Interviewer: The target is the DNA-binding protein YbaB from Actinopolymorpha pittospori: MPFDAASEPGRPVQQAQEAASEIASAVVSAGDPRKVEVTCLATGEIQGIKIATTYLSSASPDELGATLRDTLRAGQEAAADRRAEATAKVLTSLDELTQNLARSMSTMSDQLADVVSNFNRLTFGGK

The starting minibinder is: SSKVFRMKDKDGNILEIRPIDNGLEVRYYDDDDDGEPEVEARAYYDDDEYIDINLDGPILLSDDFEEYYDDDAEFIEEDD

Predicted complex (target, then binder):
């Protein structure tokens, strides 16, 4: 792999900010659009419930209740899955930042060692 | 009789869905409320393919929720 400067410290921070914004605005859906469909934010907040009118008129009350419960549970699970995906992206970005910082610190340590060596040569009579 | 669907999570948050005249009503109560819903929304049937209930407020249930409990849990369902 060629050496690539694309891993600048600002990119992982931008990726983490984008992931956080994605969580705040992401909408997930669950259920069967022919029956009951729910929309949730990735935070888990329930945003809407949509019920097909043909289903509402034909389903027994017990069937409708079970479908509502199952659909709401599926929506919460989908939101949790989306949160897990976004969290993984944040962790990846932070890992990249940590690696970039370690590289930068190693470079600075080498530069400081050179400065100290040169100073000693000038001060203590090395030629 | 009218049927109210209730779901209660482990933190005590409650989501209710009930029929109203020509529509549905959703109410949400958080655990430490004083008996008034935190979110309330209504949607009416009007020949569209869907009743679309848009909720205007934070409705959050924990990952582990179940039907409202009492000795007659069926009281909330049709076959109560």
């Amino acid at each position: 792999m060629p050496f690539d400067a694309a891993s600048e410290p600002g990119r992982p921070v931008q990726q983490a900010q984008e992931a956080a914004s994605e969580i705040a605005s992401a909408v997930v859906s669950a259920g069967d659009p022919r029956k009951v469909e729910v929309t949730c934010l990735a935070t888990g907040e329930i945003q809407g419930i949509k019920i097909a009118t043909t289903y509402l008129s034909s389903a027994s009350p017990d069937e409708l209740g079970a479908t509502l419960r199952d659909t709401l549970r599926a929506g919460q699970e989908a939101a949790a899955d989306r949160r897990a995906e976004a969290t993984a992206k944040v962790l990846t970005s932070l890992d990249e930042l940590t690696q970039n910082l370690a590289r930068s610190m190693s470079t600075m340590s080498d530069q400081l060692a050179d400065v100290v060596s040169n100073f000693n040569r000038l001060t203590f009579g090395g030629k | 009789s009218s049927k109210v669907f209730r779901m209660k999570d482990k933190d005590g948050n409650i989501l209710e869905i009930r029929p109203i005249d020509n529509g549905l009503e959703v109410r949400y109560y958080d655990d430490d409320d004083d008996g008034e819903p935190e979110v309330e929304a209504r949607a009416y049937y009007d020949d569209d393919e869907y009743i679309d209930i848009n909720l205007d407020g934070p409705i959050l249930l924990s990952d582990d929720f179940e039907e409202y409990y009492d000795d007659d849990a069926e009281f909330i369902e049709e076959d109560d």

Designer: Every structure and binding outcome here is a computer prediction, not a measurement.

Interviewer: The first mutant is Ile17Tyr + Ile53Leu. Binder Ile17 touches target Leu68, while Ile53 contacts target Ile49 and pairs backbones with it.

Designer: It is expected to be a weaker binder than the starting design, which remains the incumbent. No reliable pose emerges; either replacement might disturb a close hydrophobic fit.

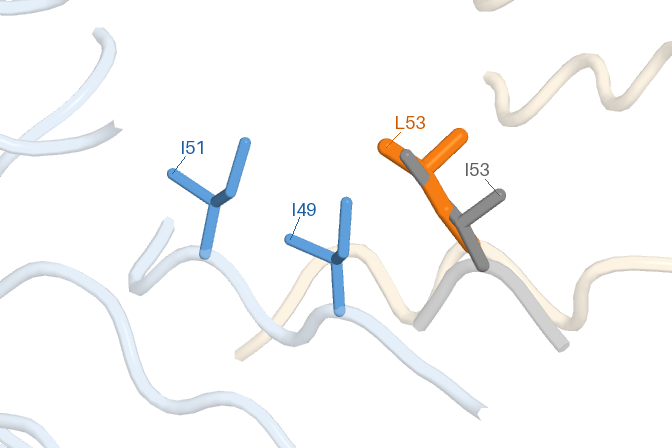
Ile53Leu near target Ile49 and Ile51, with the old side chain gray, the new orange and target residues blue. The close-ups each come from a single predicted structure, whose polar contacts are dashed; some don't hold up in repeat predictions, and the text doesn't count them.

Interviewer: And Asp63Ser + Phe65Tyr? Asp63 grazes target Arg73 and Arg83. Phe65 rests against target Arg73 and Gln76, with a backbone hydrogen bond to Arg73.

Designer: Predicted binding is about unchanged, so the incumbent stays. Ser63 brushes target Gln76, and Tyr65 keeps only the Arg73 packing. Binder Pro58 reaches target Glu45, perhaps compensating.

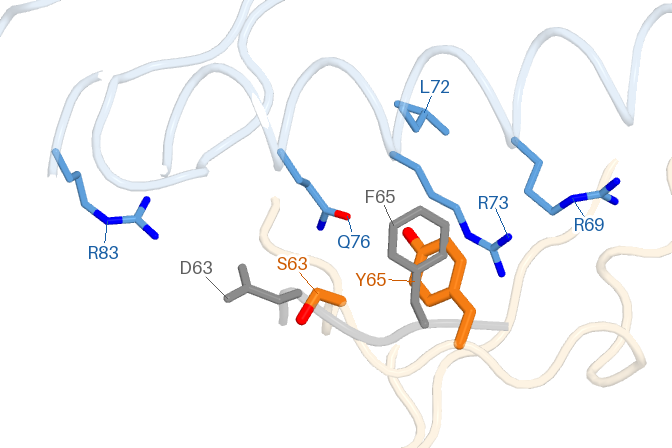
Phe65Tyr and Asp63Ser near target Arg73, Gln76 and Arg83.

Interviewer: Next is Leu55Ser + Ile59Val. Leu55 covers target Ile46, Gln47 and Gly48, pairing backbones with Gln47. Ile59 meets target Ile46 through backbone and side chain.

Designer: The pair is predicted to weaken binding greatly, and its placement is uncertain. Serine probably strips away too much hydrophobic cover, though valine's share is unresolved.

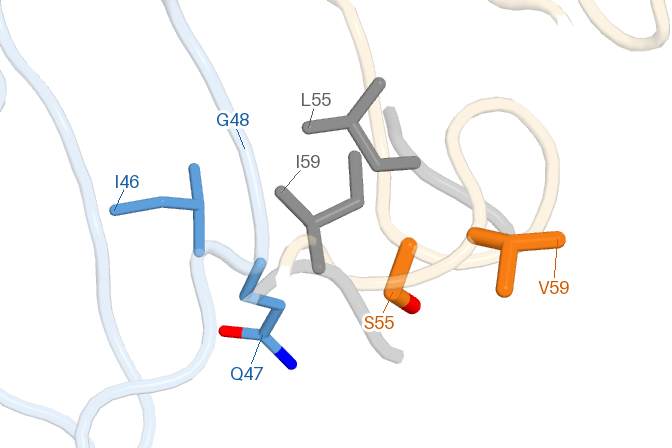
Leu55Ser and Ile59Val beside target Ile46, Gln47 and Gly48.

Interviewer: What about Tyr50Thr + Ile59His? Tyr50 lies across target Lys50, Ile51 and Ala52, and Ile59 against target Ile46.

Designer: It comes out behind in the prediction, without a dependable pose. Losing the broad ring could matter, as could placing polar histidine beside a hydrophobic residue.

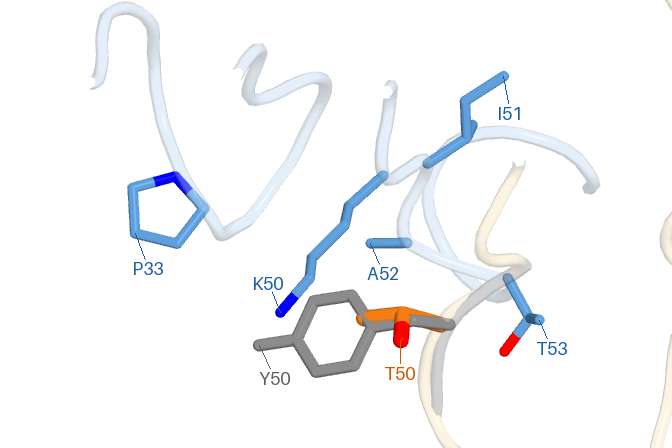
Tyr50Thr near target Lys50, Ile51 and Ala52.

Interviewer: Consider Ile51Leu + Leu55Phe. Binder Ile51 pairs backbones with target Ile51, and Leu55 spans target Ile46 to Gly48.

Designer: Predicted binding is stronger, making this the incumbent. Both keep their backbone bonds, while Leu51 adds target Leu56 and Phe55 adds target Ile49. Either may help by burying more hydrophobic surface; glycine's lack of a side chain plausibly leaves room for the ring.

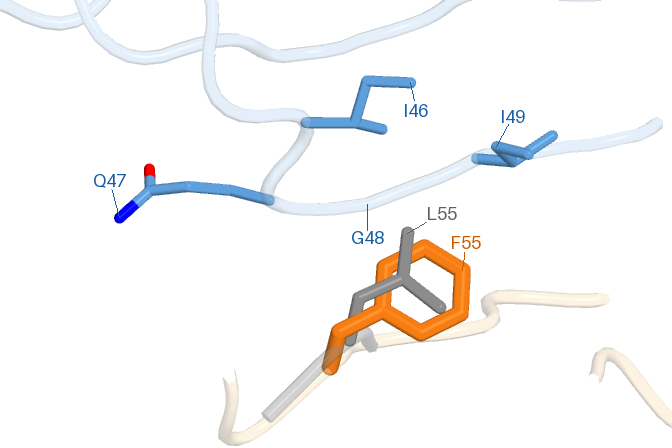
Leu55Phe along target Ile46 to Ile49.

Interviewer: From there, Phe55Tyr + Phe65Trp? Phe55 covers target Ile46 to Ile49, and Phe65 touches target Leu72 and Arg73.

Designer: That is predicted to be damaging. Tyr55 hydrogen-bonds to the target backbone but stops packing against Ile46 and Ile49. Trp65 trades target Leu72 for Arg69 and a hydrogen bond to Gln76. The polar gains apparently cannot repay the hydrophobic losses.

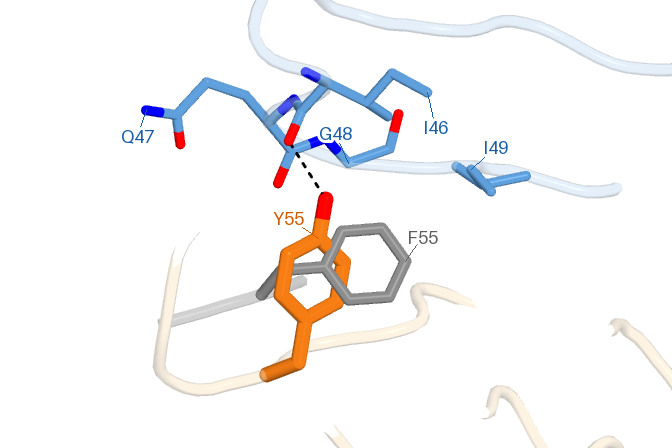
Phe55Tyr along target Ile46 to Ile49.

Interviewer: How about Phe55His + Tyr69Asn? Phe55 lies on that same stretch, and binder Tyr69 hydrogen-bonds to the backbone of target Gly65.

Designer: It is expected to be a much weaker binder, with no trustworthy pose. Histidine may be too polar for this patch, although asparagine could contribute.

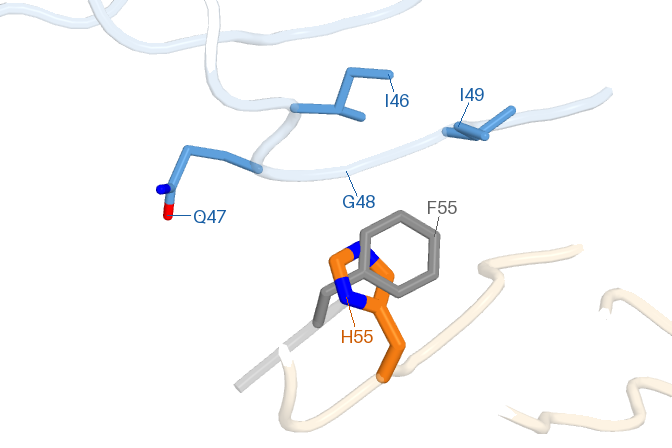
Phe55His beside target Ile46 to Ile49.

Interviewer: Then Asn54Leu + Phe55Ser? Asn54 only skims target Gln47 and Gly48, which Phe55 covers.

Designer: Predicted binding is weaker. Leu54 remains peripheral, while Ser55 retains just the backbone bond to target Gln47. That suggests strand pairing needs side-chain packing to support it.

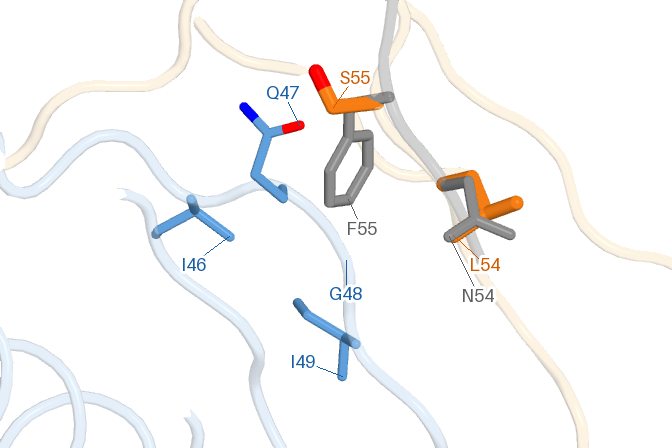
Phe55Ser and Asn54Leu along target Ile46 to Ile49.

Interviewer: Take Ile59Asn + Phe65Leu. Ile59 holds target Ile46, while Phe65 contacts target Leu72 and Arg73.

Designer: This comes out far behind in the prediction. Asn59 still touches and hydrogen-bonds to target Ile46, but the backbone pairing goes. Leu65 leaves its former partners for target Arg69. Two anchors seem to loosen together.

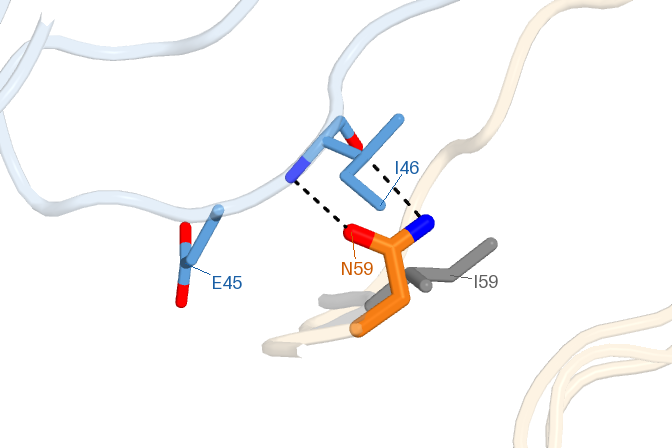
Ile59Asn near target Glu45 and Ile46.

Interviewer: What of Leu61Gln + Ser62Asp? Leu61's backbone hydrogen-bonds to target Gln76, which Ser62 scarcely reaches.

Designer: They are predicted to weaken binding sharply, leaving the pose unsettled. Added polarity and charge might reshape this binder loop, but the contacts offer no explanation.

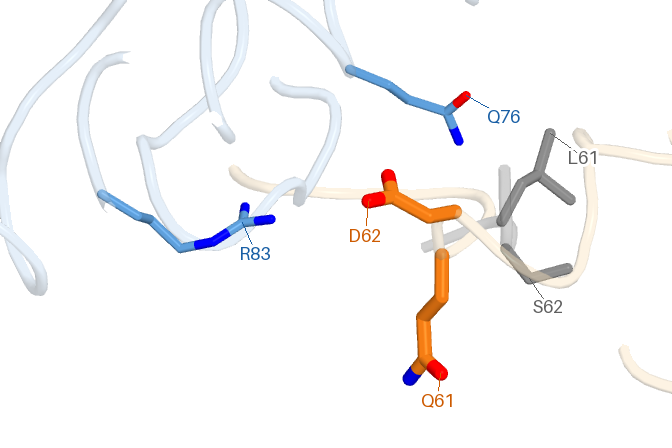
Ser62Asp and Leu61Gln, laid onto the earlier design's pose, near target Gln76 and Arg83.

Interviewer: And Leu51Phe + Glu67Thr? Leu51 pairs with target Ile51 and touches target Leu56. Glu67 forms a salt bridge with target Arg69.

Designer: They are predicted to be tolerated, with no real gain, so the incumbent stands. Phe51 preserves both contacts, and Thr67 touches target Arg69 without the salt bridge, which therefore looks dispensable.

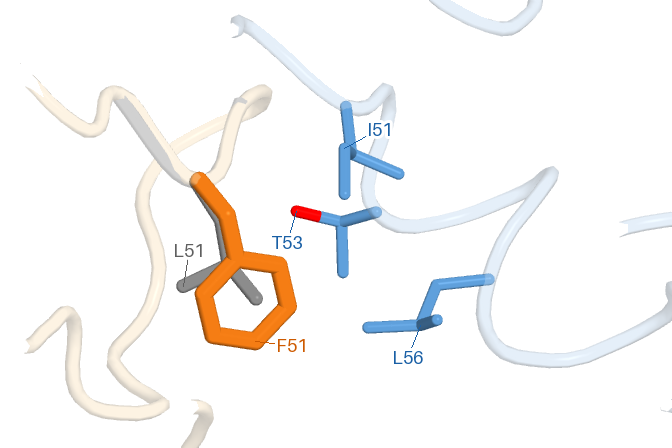
Leu51Phe near target Ile51, Thr53 and Leu56.

Interviewer: Now Ile59Phe + Leu61Tyr. Ile59 pairs with target Ile46, and Leu61 bonds through its backbone to target Gln76.

Designer: Predicted binding is far weaker. The rings touch those same partners, but both hydrogen bonds vanish, as does binder Glu67's salt bridge. Their bulk may push the loop out of position.

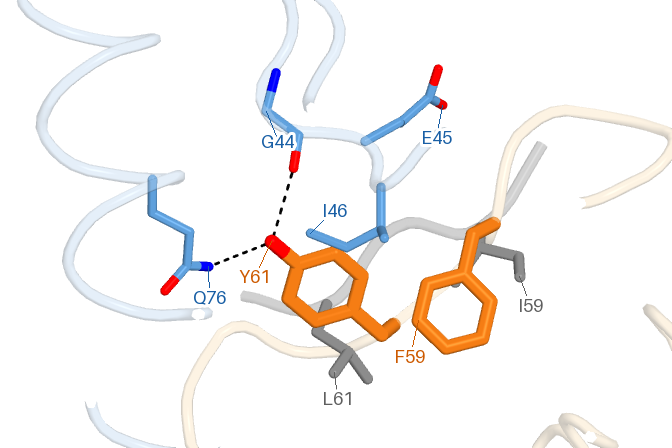
Leu61Tyr and Ile59Phe near target Ile46 and Gln76.

Interviewer: What happens with Ile59Val + Tyr69Arg? Ile59 sits against target Ile46, and Tyr69 bonds to target Gly65's backbone.

Designer: The combination is predicted to be advantageous and becomes the incumbent. Val59 keeps the pairing and packing, while binder Arg69 makes no lasting target contact. Binder Phe5 gains target Pro61, and Phe65 gains target Gln76. The binder may seat better, though neither replacement can be credited alone.

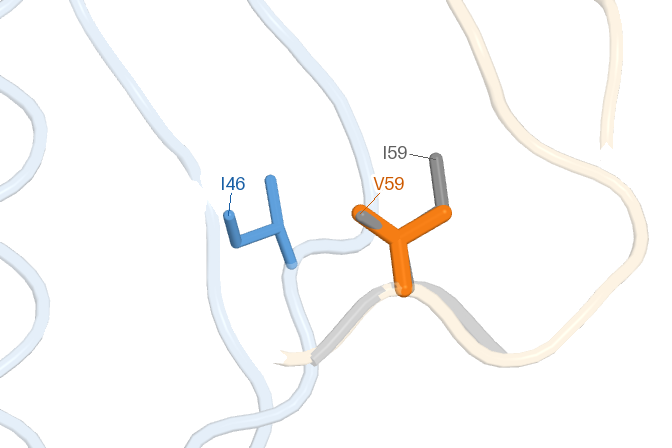
Ile59Val beside target Ile46.

Interviewer: Next, Leu51Tyr + Val59Ile. In this incumbent, Leu51 only pairs backbones with target Ile51, and Val59 holds target Ile46.

Designer: It is expected to be a far weaker binder. Ile59 keeps valine's contacts and Tyr51 adds target Thr53 and Leu56, but binder Tyr45 loses target Leu56 and Lys3 loses its salt bridge to target Asp62. Since phenylalanine looked acceptable at 51, the hydroxyl is suspect, although restoring isoleucine may also cost something.

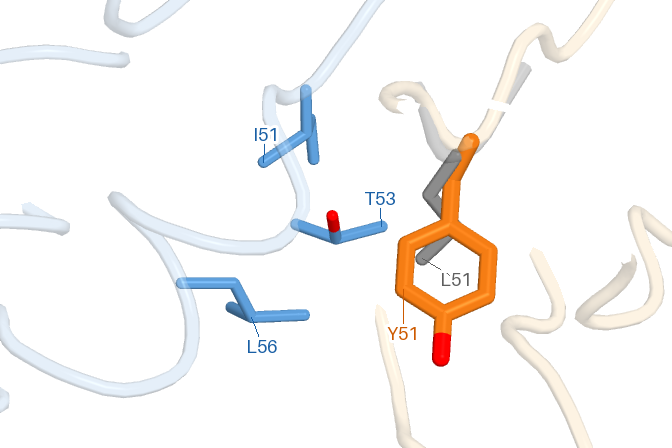
Leu51Tyr near target Ile51, Thr53 and Leu56.

Interviewer: How does Met7Phe + Pro19Val fare? Met7 touches target Leu72, while Pro19 has no persistent target contact.

Designer: It comes out ahead in the prediction and takes over as incumbent. Phe7 spans target Leu68, Arg69 and Leu72, and Val19 reaches target Leu56. Binder Leu15 and Leu24 gain target Leu72 and Ile51, respectively. Broader hydrophobic coverage probably helps, and valine also suits a strand better than proline.

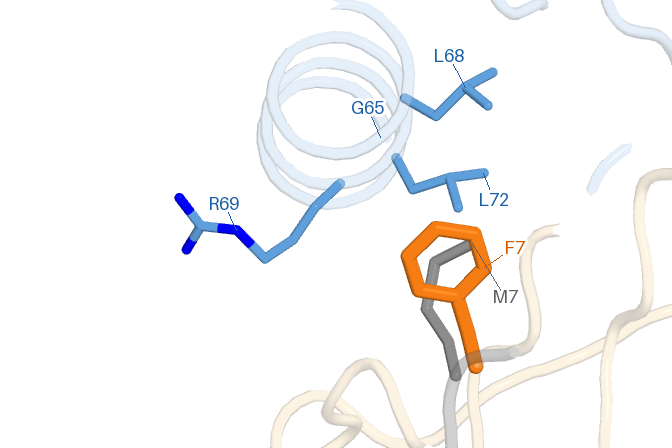
Met7Phe against target Leu68, Arg69 and Leu72.

Interviewer: And Ser62Gly + Phe65Ile? Ser62's backbone now bonds to target Gln76, while Phe65 contacts target Arg69, Leu72, Arg73 and Gln76.

Designer: Predicted binding is essentially level, so the incumbent stays. Gly62 loses the bond, but Ile65 keeps target Leu72 and Arg73, including the backbone bond to Arg73. Those contacts may suffice without a ring.

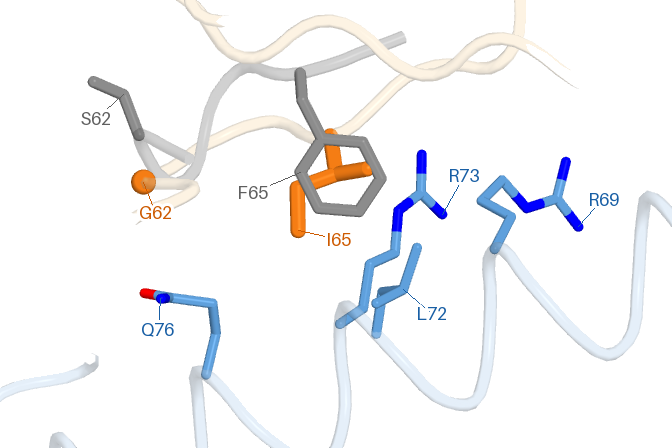
Phe65Ile and Ser62Gly near target Leu72, Arg73 and Gln76.

Interviewer: Which design is best overall?

Designer: The one carrying Met7Phe + Pro19Val + Ile51Leu + Leu55Phe + Ile59Val + Tyr69Arg, expected to be a far stronger binder than the start: SSKVFRFKDKDGNILEIRVIDNGLEVRYYDDDDDGEPEVEARAYYDDDEYLDINFDGPVLLSDDFEEYRDDDAEFIEEDD

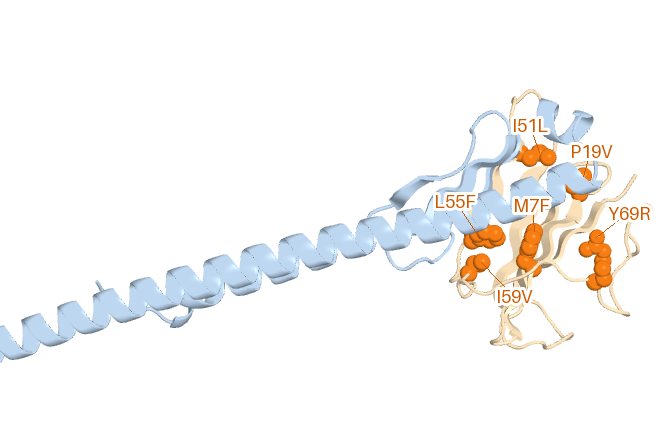
The final complex, with the target pale blue, the binder pale orange and changed side chains as orange spheres.

Interviewer: What does this target want from a binder?

Designer: The predictions favor backbone pairing along target Ile46 to Thr53, through binder positions 49, 51, 53, 55 and 59, reinforced by hydrophobic side chains. That means leucine or phenylalanine at 51, phenylalanine at 55 and compact, branched valine at 59, retaining Tyr50 and Ile53.

They also favor hydrophobic cover on the target's helical face around Leu68 and Leu72, from binder Phe5, Phe7, Leu15 and Ile17, with Val19 against target Leu56. Phenylalanine or isoleucine suits position 65, beside target Arg73.

They disfavor polar side chains at 55 and 59, tyrosine at 51, and bulky rings or added polarity around 59 to 62. Because replacements come in pairs, each individual preference remains an inference.